# Editing a minibinder against a Planifilum fimeticola protein

The target is an N4 Gp49/Sf6 Gp66 family protein from Planifilum fimeticola.

Target sequence: MDWKTILEENPEFAEHFDKVEFRKMGERTTVCLVTLKNGFEIIGFSAVWDLSLYDKEKGRYWAFKRAAEKLPLLKEKGYVD

Starting binder: SYLESLEEEEKELKALLEENKDKPKIAELISELIEEVRIEKELVREAEKASGEEAAKILSEKIMKIELRQVEIRISIIEERNQ

Structure prediction before any mutation:
């Protein structure tokens, strides 16, 4: 699972995103910070309940997905174009 | 969708609560997490009705805070399970 697949499947997201950053917190949590071109910042996170299930790529995918899911609402409200 | 993802998470957490109902400290933490997710769903519904600027404030201020709190609760559940 690659978080960039979400951008390929939703190209309208890419036109609004300026920067995507990831941070591992502890042994099993991934936090994603998405900065939009207009300066707005949104976050997403993911964590596994069982440490044996931790995977860097999956953690980034779900954290980014959680952040990216907020963009359609911002678009609907006219905050981004 | 954002709301659908939160509803799925809430469902997963309720199943987790049932699996841990015999462990009072863990069950209390899972119940707190479920409540925070429920509140996040309400904030999303509020943002859906708000003006664009107000919706952005809800997403950047209120939801960011509540999600960071959810991360803290998840860490506490994991620490309690490891004792």
């Amino acid at each position: 699972m690659d978080w960039k697949t979400i951008l390929e499947e939703n190209p309208e997201f890419a036109e609004h995103f300026d920067k995507v950053e990831f941070r591992k917190m502890g042994e099993r949590t991934t936090v994603c910070l998405v900065t939009l071109k207009n300066g707005f910042e949104i976050i997403g996170f993911s964590a596994v309940w069982d440490l044996s299930l931790y995977d860097k790529e999956k953690g980034r995918y779900w954290a980014f997905k959680r952040a990216a899911e907020k963009l359609p609402l911002l678009k609907e409200k006219g905050y981004v174009d | 969708s954002y709301l659908e993802s939160l509803e799925e998470e809430e469902k997963e957490l309720k199943a987790l609560l049932e699996e841990n109902k015999d462990k009072p400290k863990i069950a209390e933490l899972i119940s707190e997490l479920i409540e925070e997710v429920r509140i996040e769903k309400e904030l999303v519904r509020e943002a859906e009705k708000a003006s664009g600027e107000e919706a952005a404030k809800i997403l950047s201020e209120k939801i960011m805070k509540i999600e960071l709190r959810q991360v803290e609760i998840r860490i506490s559940i994991i620490e309690e399970r490891n004792q």

Every structure and outcome described here comes from computer prediction, not measurement.

## 1. R74H

Binder R74, in helix 3, lies against target F45 and W49. What happens when a histidine takes its place?

Prediction: The modelled interface improves greatly, and this variant becomes the running best. H74 hydrogen-bonds to target R28, including through a backbone atom, and packs against R28, F45 and A47. Target W49 exchanges its contacts with binder L33 and I78 for one with I30 and a backbone hydrogen bond from R81. A compact, mostly neutral ring probably suits the neighbourhood of target R28 better than a long, positive arginine.

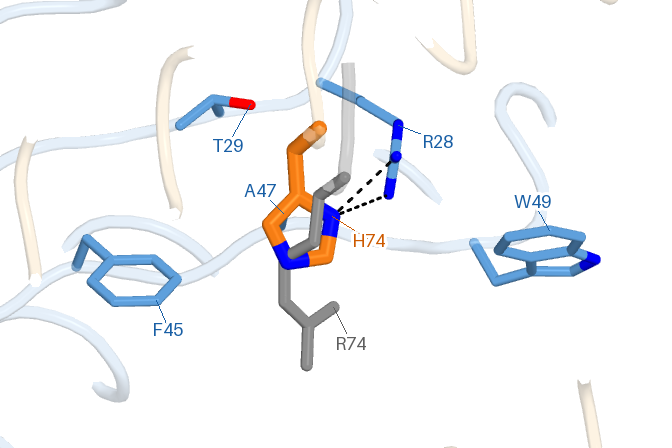
R74H near target R28, F45, A47 and W49, with the old side chain gray, the new one orange and target residues blue. In every panel, a dashed line is a polar contact in that particular model; a bond that most other predictions lack is treated as absent in the text.

## 2. E9D

In helix 1, binder E9 forms a salt bridge with target R66. Does it matter if the acid is one carbon shorter?

Prediction: It does: the modelled interface improves, and E9D joins R74H in the running best. D9 keeps the bridge and binder S5 now packs against target R66, while binder E40 and E67 lose their bridges to that arginine. One short, less flexible acid may position R66 better than several competing ones.

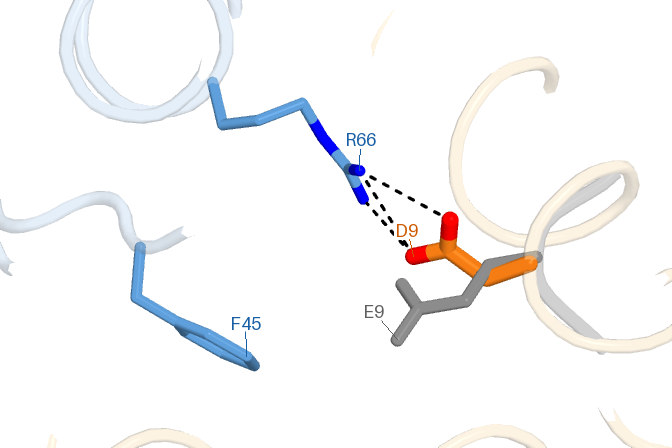
E9D with target F45 and R66.

## 3. S5Q/Q70I

Binder S5, in helix 1, touches target R66 and hydrogen-bonds to E69, while binder Q70, in helix 3, rests on target F45. What follows from lengthening the first and making the second hydrophobic?

Prediction: The modelled interface deteriorates sharply, and both edits are dropped. The binder no longer has a reliable placement on the target, so new contacts cannot be read. Either edit, or both, could be responsible.

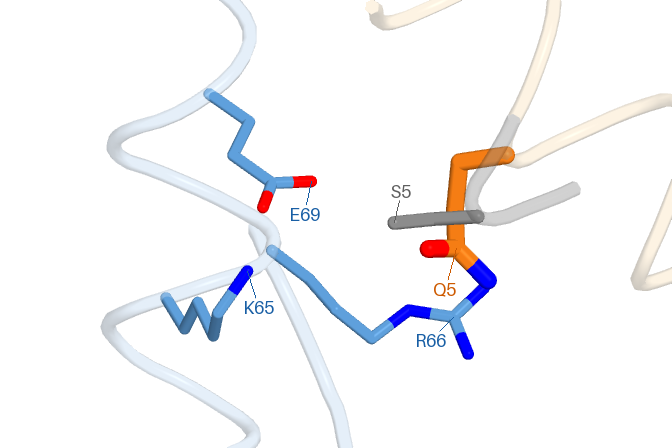
S5Q beside target K65, R66 and E69.

## 4. R81K

Near the end of helix 3, binder R81 packs against target W49 and hydrogen-bonds to its backbone. How does lysine compare?

Prediction: The modelled interface is essentially unchanged, so the running best keeps arginine. K81 only grazes target W49, which suggests that the arginine's contacts contribute little here.

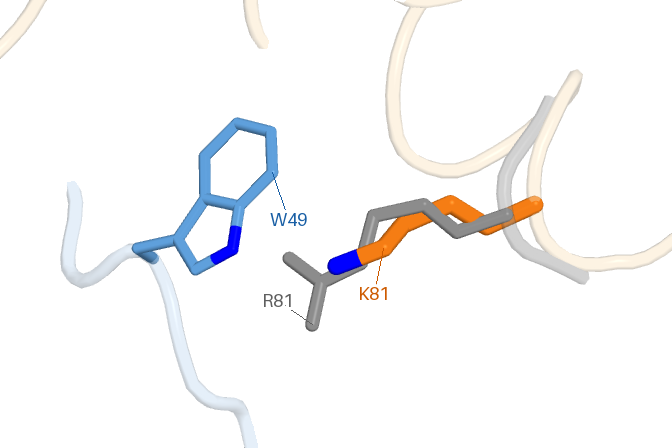
R81K next to target W49.

## 5. A56N

Binder A56, early in helix 3, sits against the aromatic rings of target F40 and Y79. What does a larger, polar side chain do there?

Prediction: The modelled interface deteriorates severely, and the edit is discarded. N56 touches target Y79 and makes a hydrogen bond to it involving backbone, but loses F40. Nearby, binder L59 moves from target F40 and K70 toward L73. The site probably has too little room for asparagine, despite the added bond.

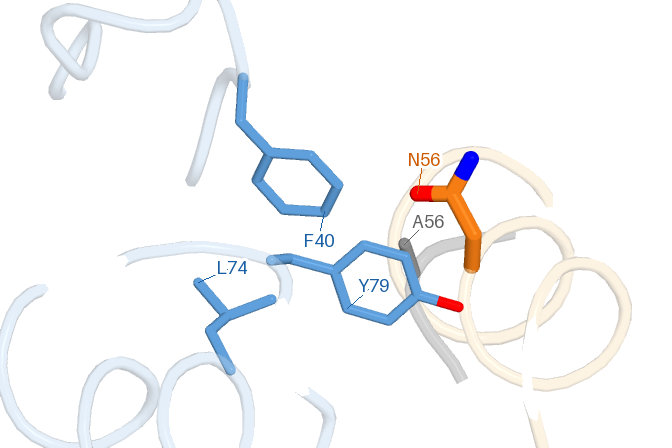
A56N among target F40, L74 and Y79.

## 6. A56H

Histidine offers a ring where binder A56 has only a methyl group against target F40 and Y79. How does that exchange fare?

Prediction: Again the modelled interface deteriorates greatly, and alanine stays. H56 touches both target rings, yet binder L59 shifts just as it does with asparagine. Keeping the same neighbours apparently cannot compensate for the extra bulk.

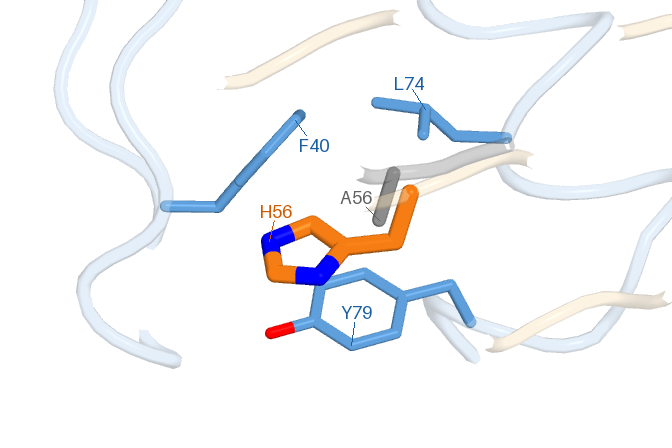
A56H with target F40, L74 and Y79.

## 7. A56I

Isoleucine is nonpolar, like the binder A56 that meets target F40 and Y79, but larger and branched. What is its effect?

Prediction: The modelled interface deteriorates, though less than in the previous two variants, and the edit is set aside. I56 contacts only target Y79, and binder L59 again leaves F40. Together, the three substitutions suggest a tight hydrophobic site where added size is costly and added polarity costlier still.

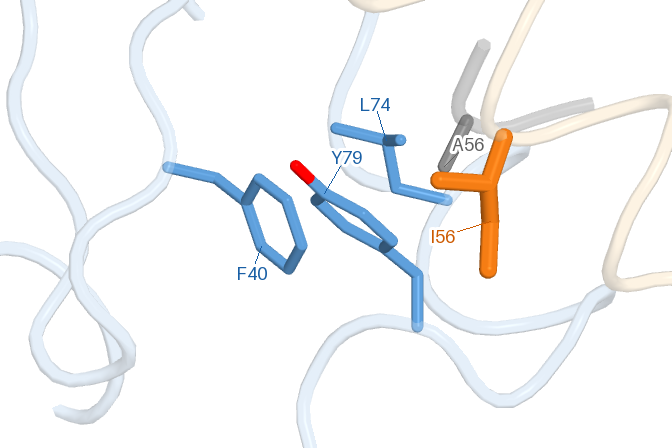
A56I alongside target F40, L74 and Y79.

## 8. I78Q/R81K

Late in helix 3, binder I78 packs against target R28 and L51, and binder R81 contacts target W49 and its backbone. What comes of pairing glutamine at 78 with lysine at 81?

Prediction: The modelled interface improves, and both edits enter the running best. Q78 retains the old contacts, reaches target E27 and hydrogen-bonds to R28. K81 keeps the packing and backbone bond with target W49, although its positive charge lies close to R28. Since R81K alone makes little difference, the gain probably comes from glutamine, whose amide suits this charged loop, or from the combination.

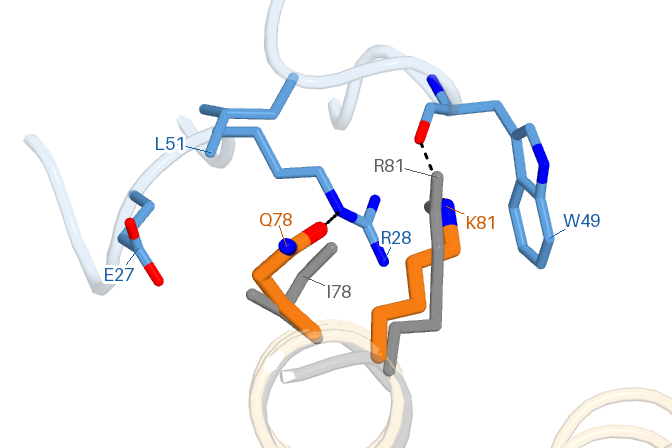
I78Q/R81K with target E27, R28, W49 and L51.

## 9. S60G

Binder S60, in helix 3, leans on target F40. What if its side chain is removed?

Prediction: The modelled interface holds about steady, and the running best retains serine. G60 only brushes target F40 and E41, so the serine's contact seems dispensable. Binder L59 also moves from target F40 and K70 to L73, which suggests that this shift alone does not explain the losses at position 56.

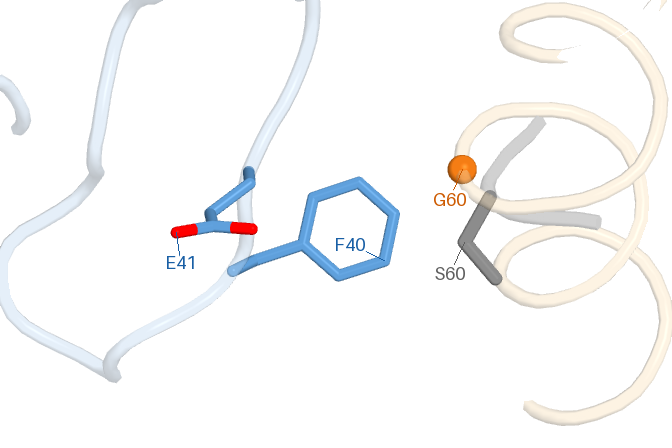
S60G near target F40 and E41.

## 10. Y2L/I75E

At the start of helix 1, binder Y2 packs against target K70, and in helix 3, binder I75 packs against target M25. How does the design respond to leucine and glutamate at these positions?

Prediction: A large deterioration of the modelled interface follows, and neither edit is kept. L2 still reaches target K70, but E75 scarcely meets M25 or G26. Binder H74 loses a hydrogen bond to target R28, and binder Q78 leaves target L51. An acid is plausibly a poor partner for methionine, though the loss of the tyrosine ring may also matter.

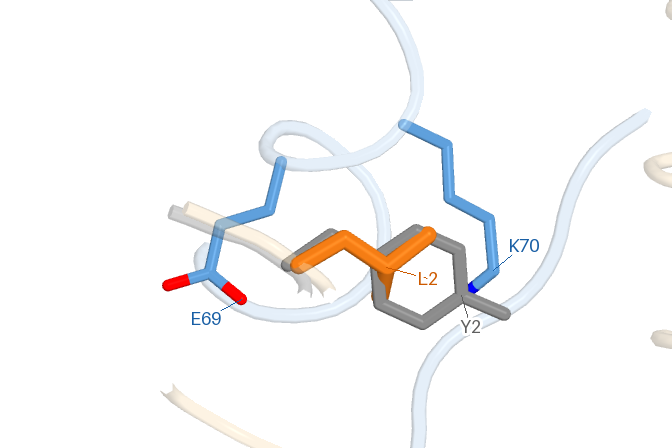
Y2L beside target E69 and K70.

## 11. L6F/I30F

Binder L6, in helix 1, only skims target R66, whereas binder I30, in helix 2, packs against target W49. What happens when both become phenylalanine?

Prediction: The modelled interface deteriorates greatly, leaving the running best as it is. F30 still touches target W49, and F6 has no consistent target partner. Binder S5 loses both its contact with target R66 and its hydrogen bond to E69. The added bulk may displace helix 1, but the effect cannot be assigned to one ring.

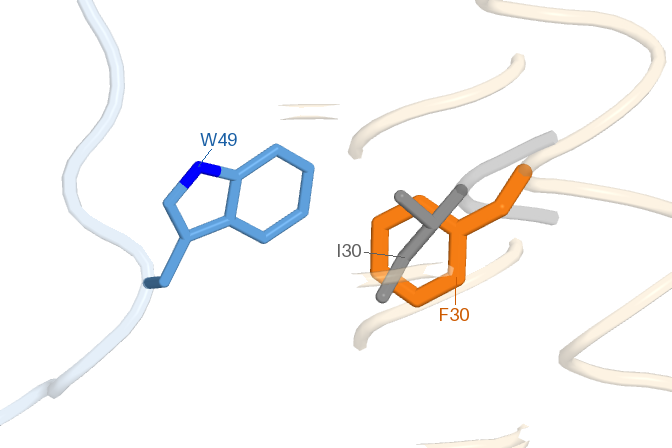
I30F next to target W49.

## 12. A50V

Binder A50, in the loop between helices 2 and 3, makes a backbone hydrogen bond with target K77. Does valine change the picture?

Prediction: The modelled interface stays much the same, and the edit is not adopted. V50 preserves the bond, and binder G52 adds a backbone-to-backbone bond with target K77. A contact made through the main chain probably depends little on which small side chain is attached.

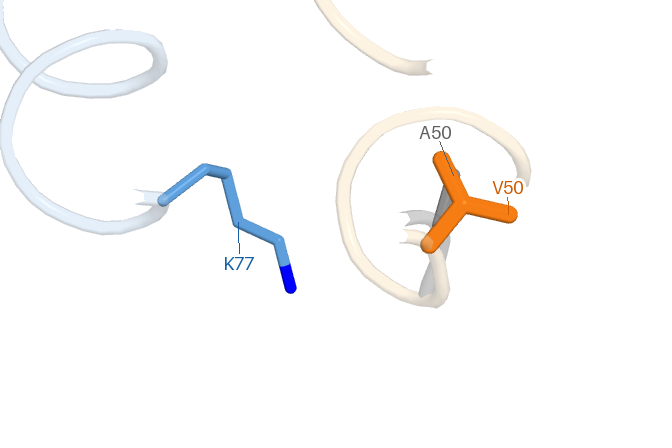
A50V with target K77.

## 13. N20F/L68M

Binder N20, in helix 1, is just within reach of target W49, and binder L68, in helix 3, packs against target I43. What do phenylalanine and methionine bring?

Prediction: There is no appreciable change in the modelled interface, so neither is carried forward. F20 packs against target W49, and M68 touches M25 as well as I43. The pair is tolerated, but the contacts do not explain why more hydrophobic packing brings no gain.

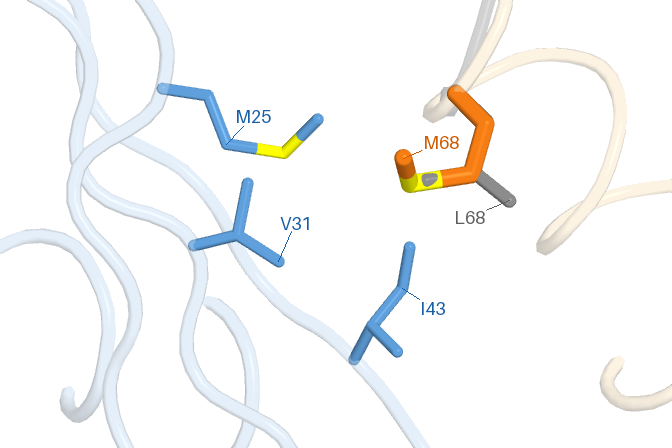
L68M among target M25, V31 and I43.

## 14. L6V

Binder L6 makes only glancing contact with target R66 from helix 1. How does the smaller valine perform?

Prediction: The modelled interface remains about level, and leucine stays. V6 is just as marginal a neighbour of target R66, so this position probably contributes little directly.

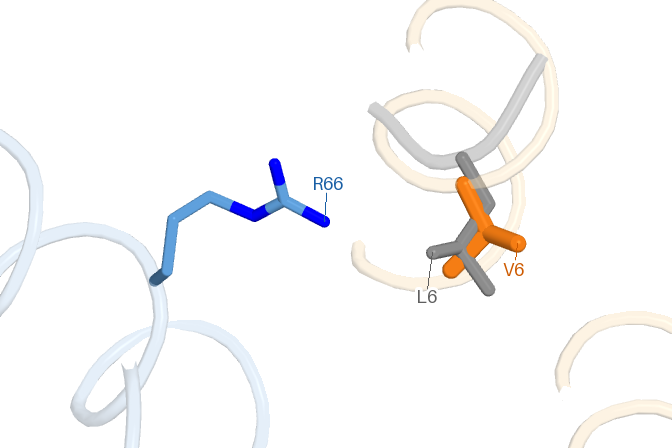
L6V near target R66.

## 15. S5E/E67F

Binder S5 touches target R66 and hydrogen-bonds to E69. Binder E67, midway along helix 3, packs against target F45 and forms a salt bridge with K70. What results from an acid at 5 and an aromatic ring at 67?

Prediction: The modelled interface deteriorates drastically, and the pair is rejected. No dependable bound arrangement emerges. Chemically, E5 could repel target E69, and F67 cannot form the bridge to target K70. Both variants that lengthen S5 lose a well-defined placement, but each carries a second edit, so the serine's importance remains uncertain.

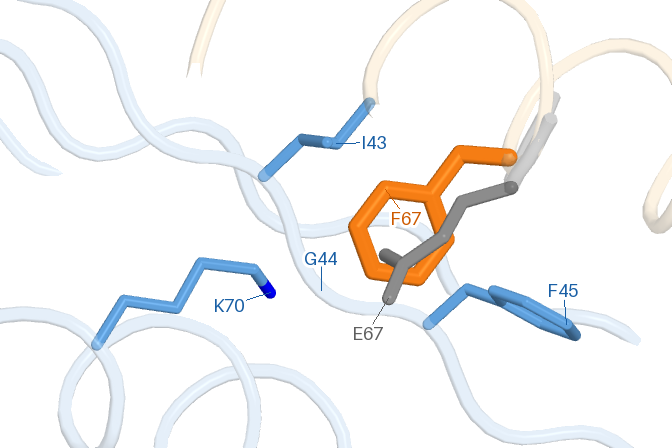
E67F with target I43, G44, F45 and K70.

## 16. K81Y

Binder K81 packs against target W49, hydrogen-bonds to its backbone and lies near the like charge of target R28. What does an uncharged tyrosine do instead?

Prediction: With tyrosine, the modelled interface deteriorates, so lysine is retained. Y81 touches target W49 without the backbone bond, and binder H74 loses its hydrogen bonds to target R28. Since variant 4 gives up the W49 bond at little cost, disturbance around H74 by the bulky ring is the likelier cause.

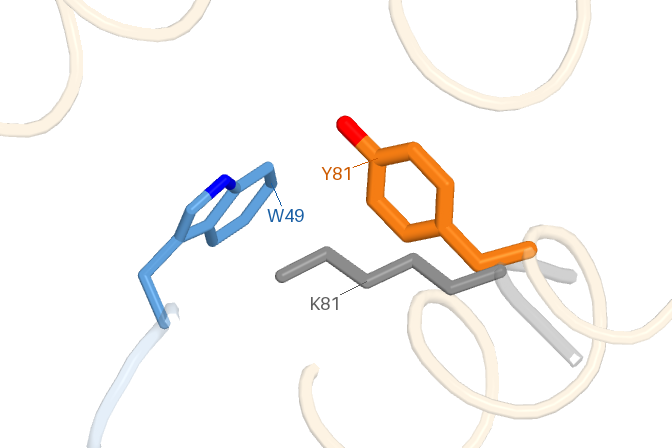
K81Y beside target W49.

## 17. Q70Y/H74R

In helix 3, binder Q70 rests on target F45, while binder H74 hydrogen-bonds to target R28 and packs against A47. What happens with tyrosine at 70 and the original arginine at 74?

Prediction: The modelled interface deteriorates by a wide margin, and the running best stands. Y70 still touches target F45, while R74 packs against A47 and W49 with no bonds to R28. Binder I30 leaves target W49, and binder L68 leaves I43. Variant 1 points to the loss of histidine as a likely cause, though tyrosine may contribute.

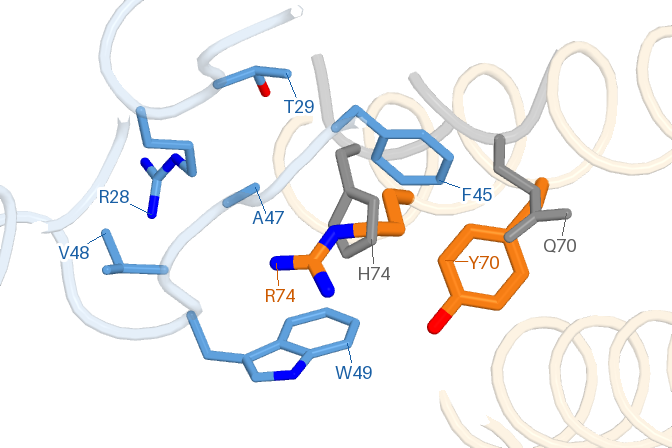
Q70Y/H74R with target R28, F45, A47 and W49.

## The resulting design

The best design overall is variant 8, carrying E9D/R74H/I78Q/R81K. Its interface is confidently predicted and greatly improves on the starting model.

Final sequence: SYLESLEEDEKELKALLEENKDKPKIAELISELIEEVRIEKELVREAEKASGEEAAKILSEKIMKIELRQVEIHISIQEEKNQ

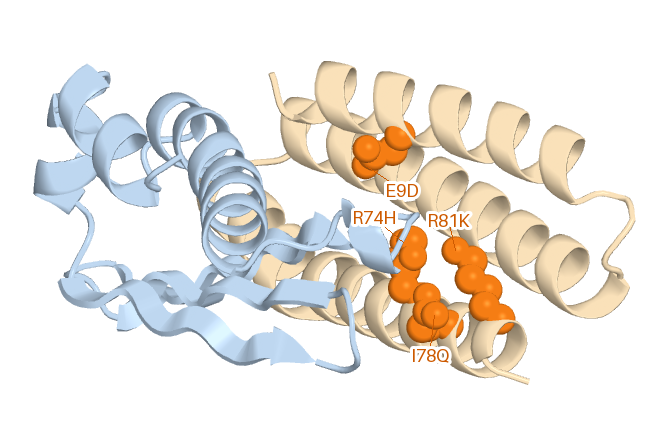
The whole final complex, with the target pale blue, the binder pale orange and side chains that differ from the start as orange spheres.

## What this target wants from a binder

The predictions favor helix 3 as the main contact surface, with binder L59, M64, L68, V71 and I75 covering a largely hydrophobic patch that includes target M25, V31, F40, I43 and F45. Binder L16, I30 and I77 supply nonpolar contacts to target W49.

Beside target R28, they favor neutral hydrogen-bonding side chains: histidine at binder position 74 above all, and probably glutamine at 78. Position 81 accepts lysine or arginine, with lysine preferred to tyrosine. Opposite target R66, aspartate at binder position 9 does better than glutamate. Against target F40 and Y79, binder position 56 favors the small alanine over every larger residue tried.

The models argue against crowding position 56, restoring arginine at 74, or assuming that extra contacts mean tighter predicted binding. Binder Y2, S5, I30, E67, Q70 and I75 are prudent to keep, although each is changed only as part of a pair. Valine at 6 or 50, glycine at 60 and the N20F/L68M pair are tolerated without a predicted gain.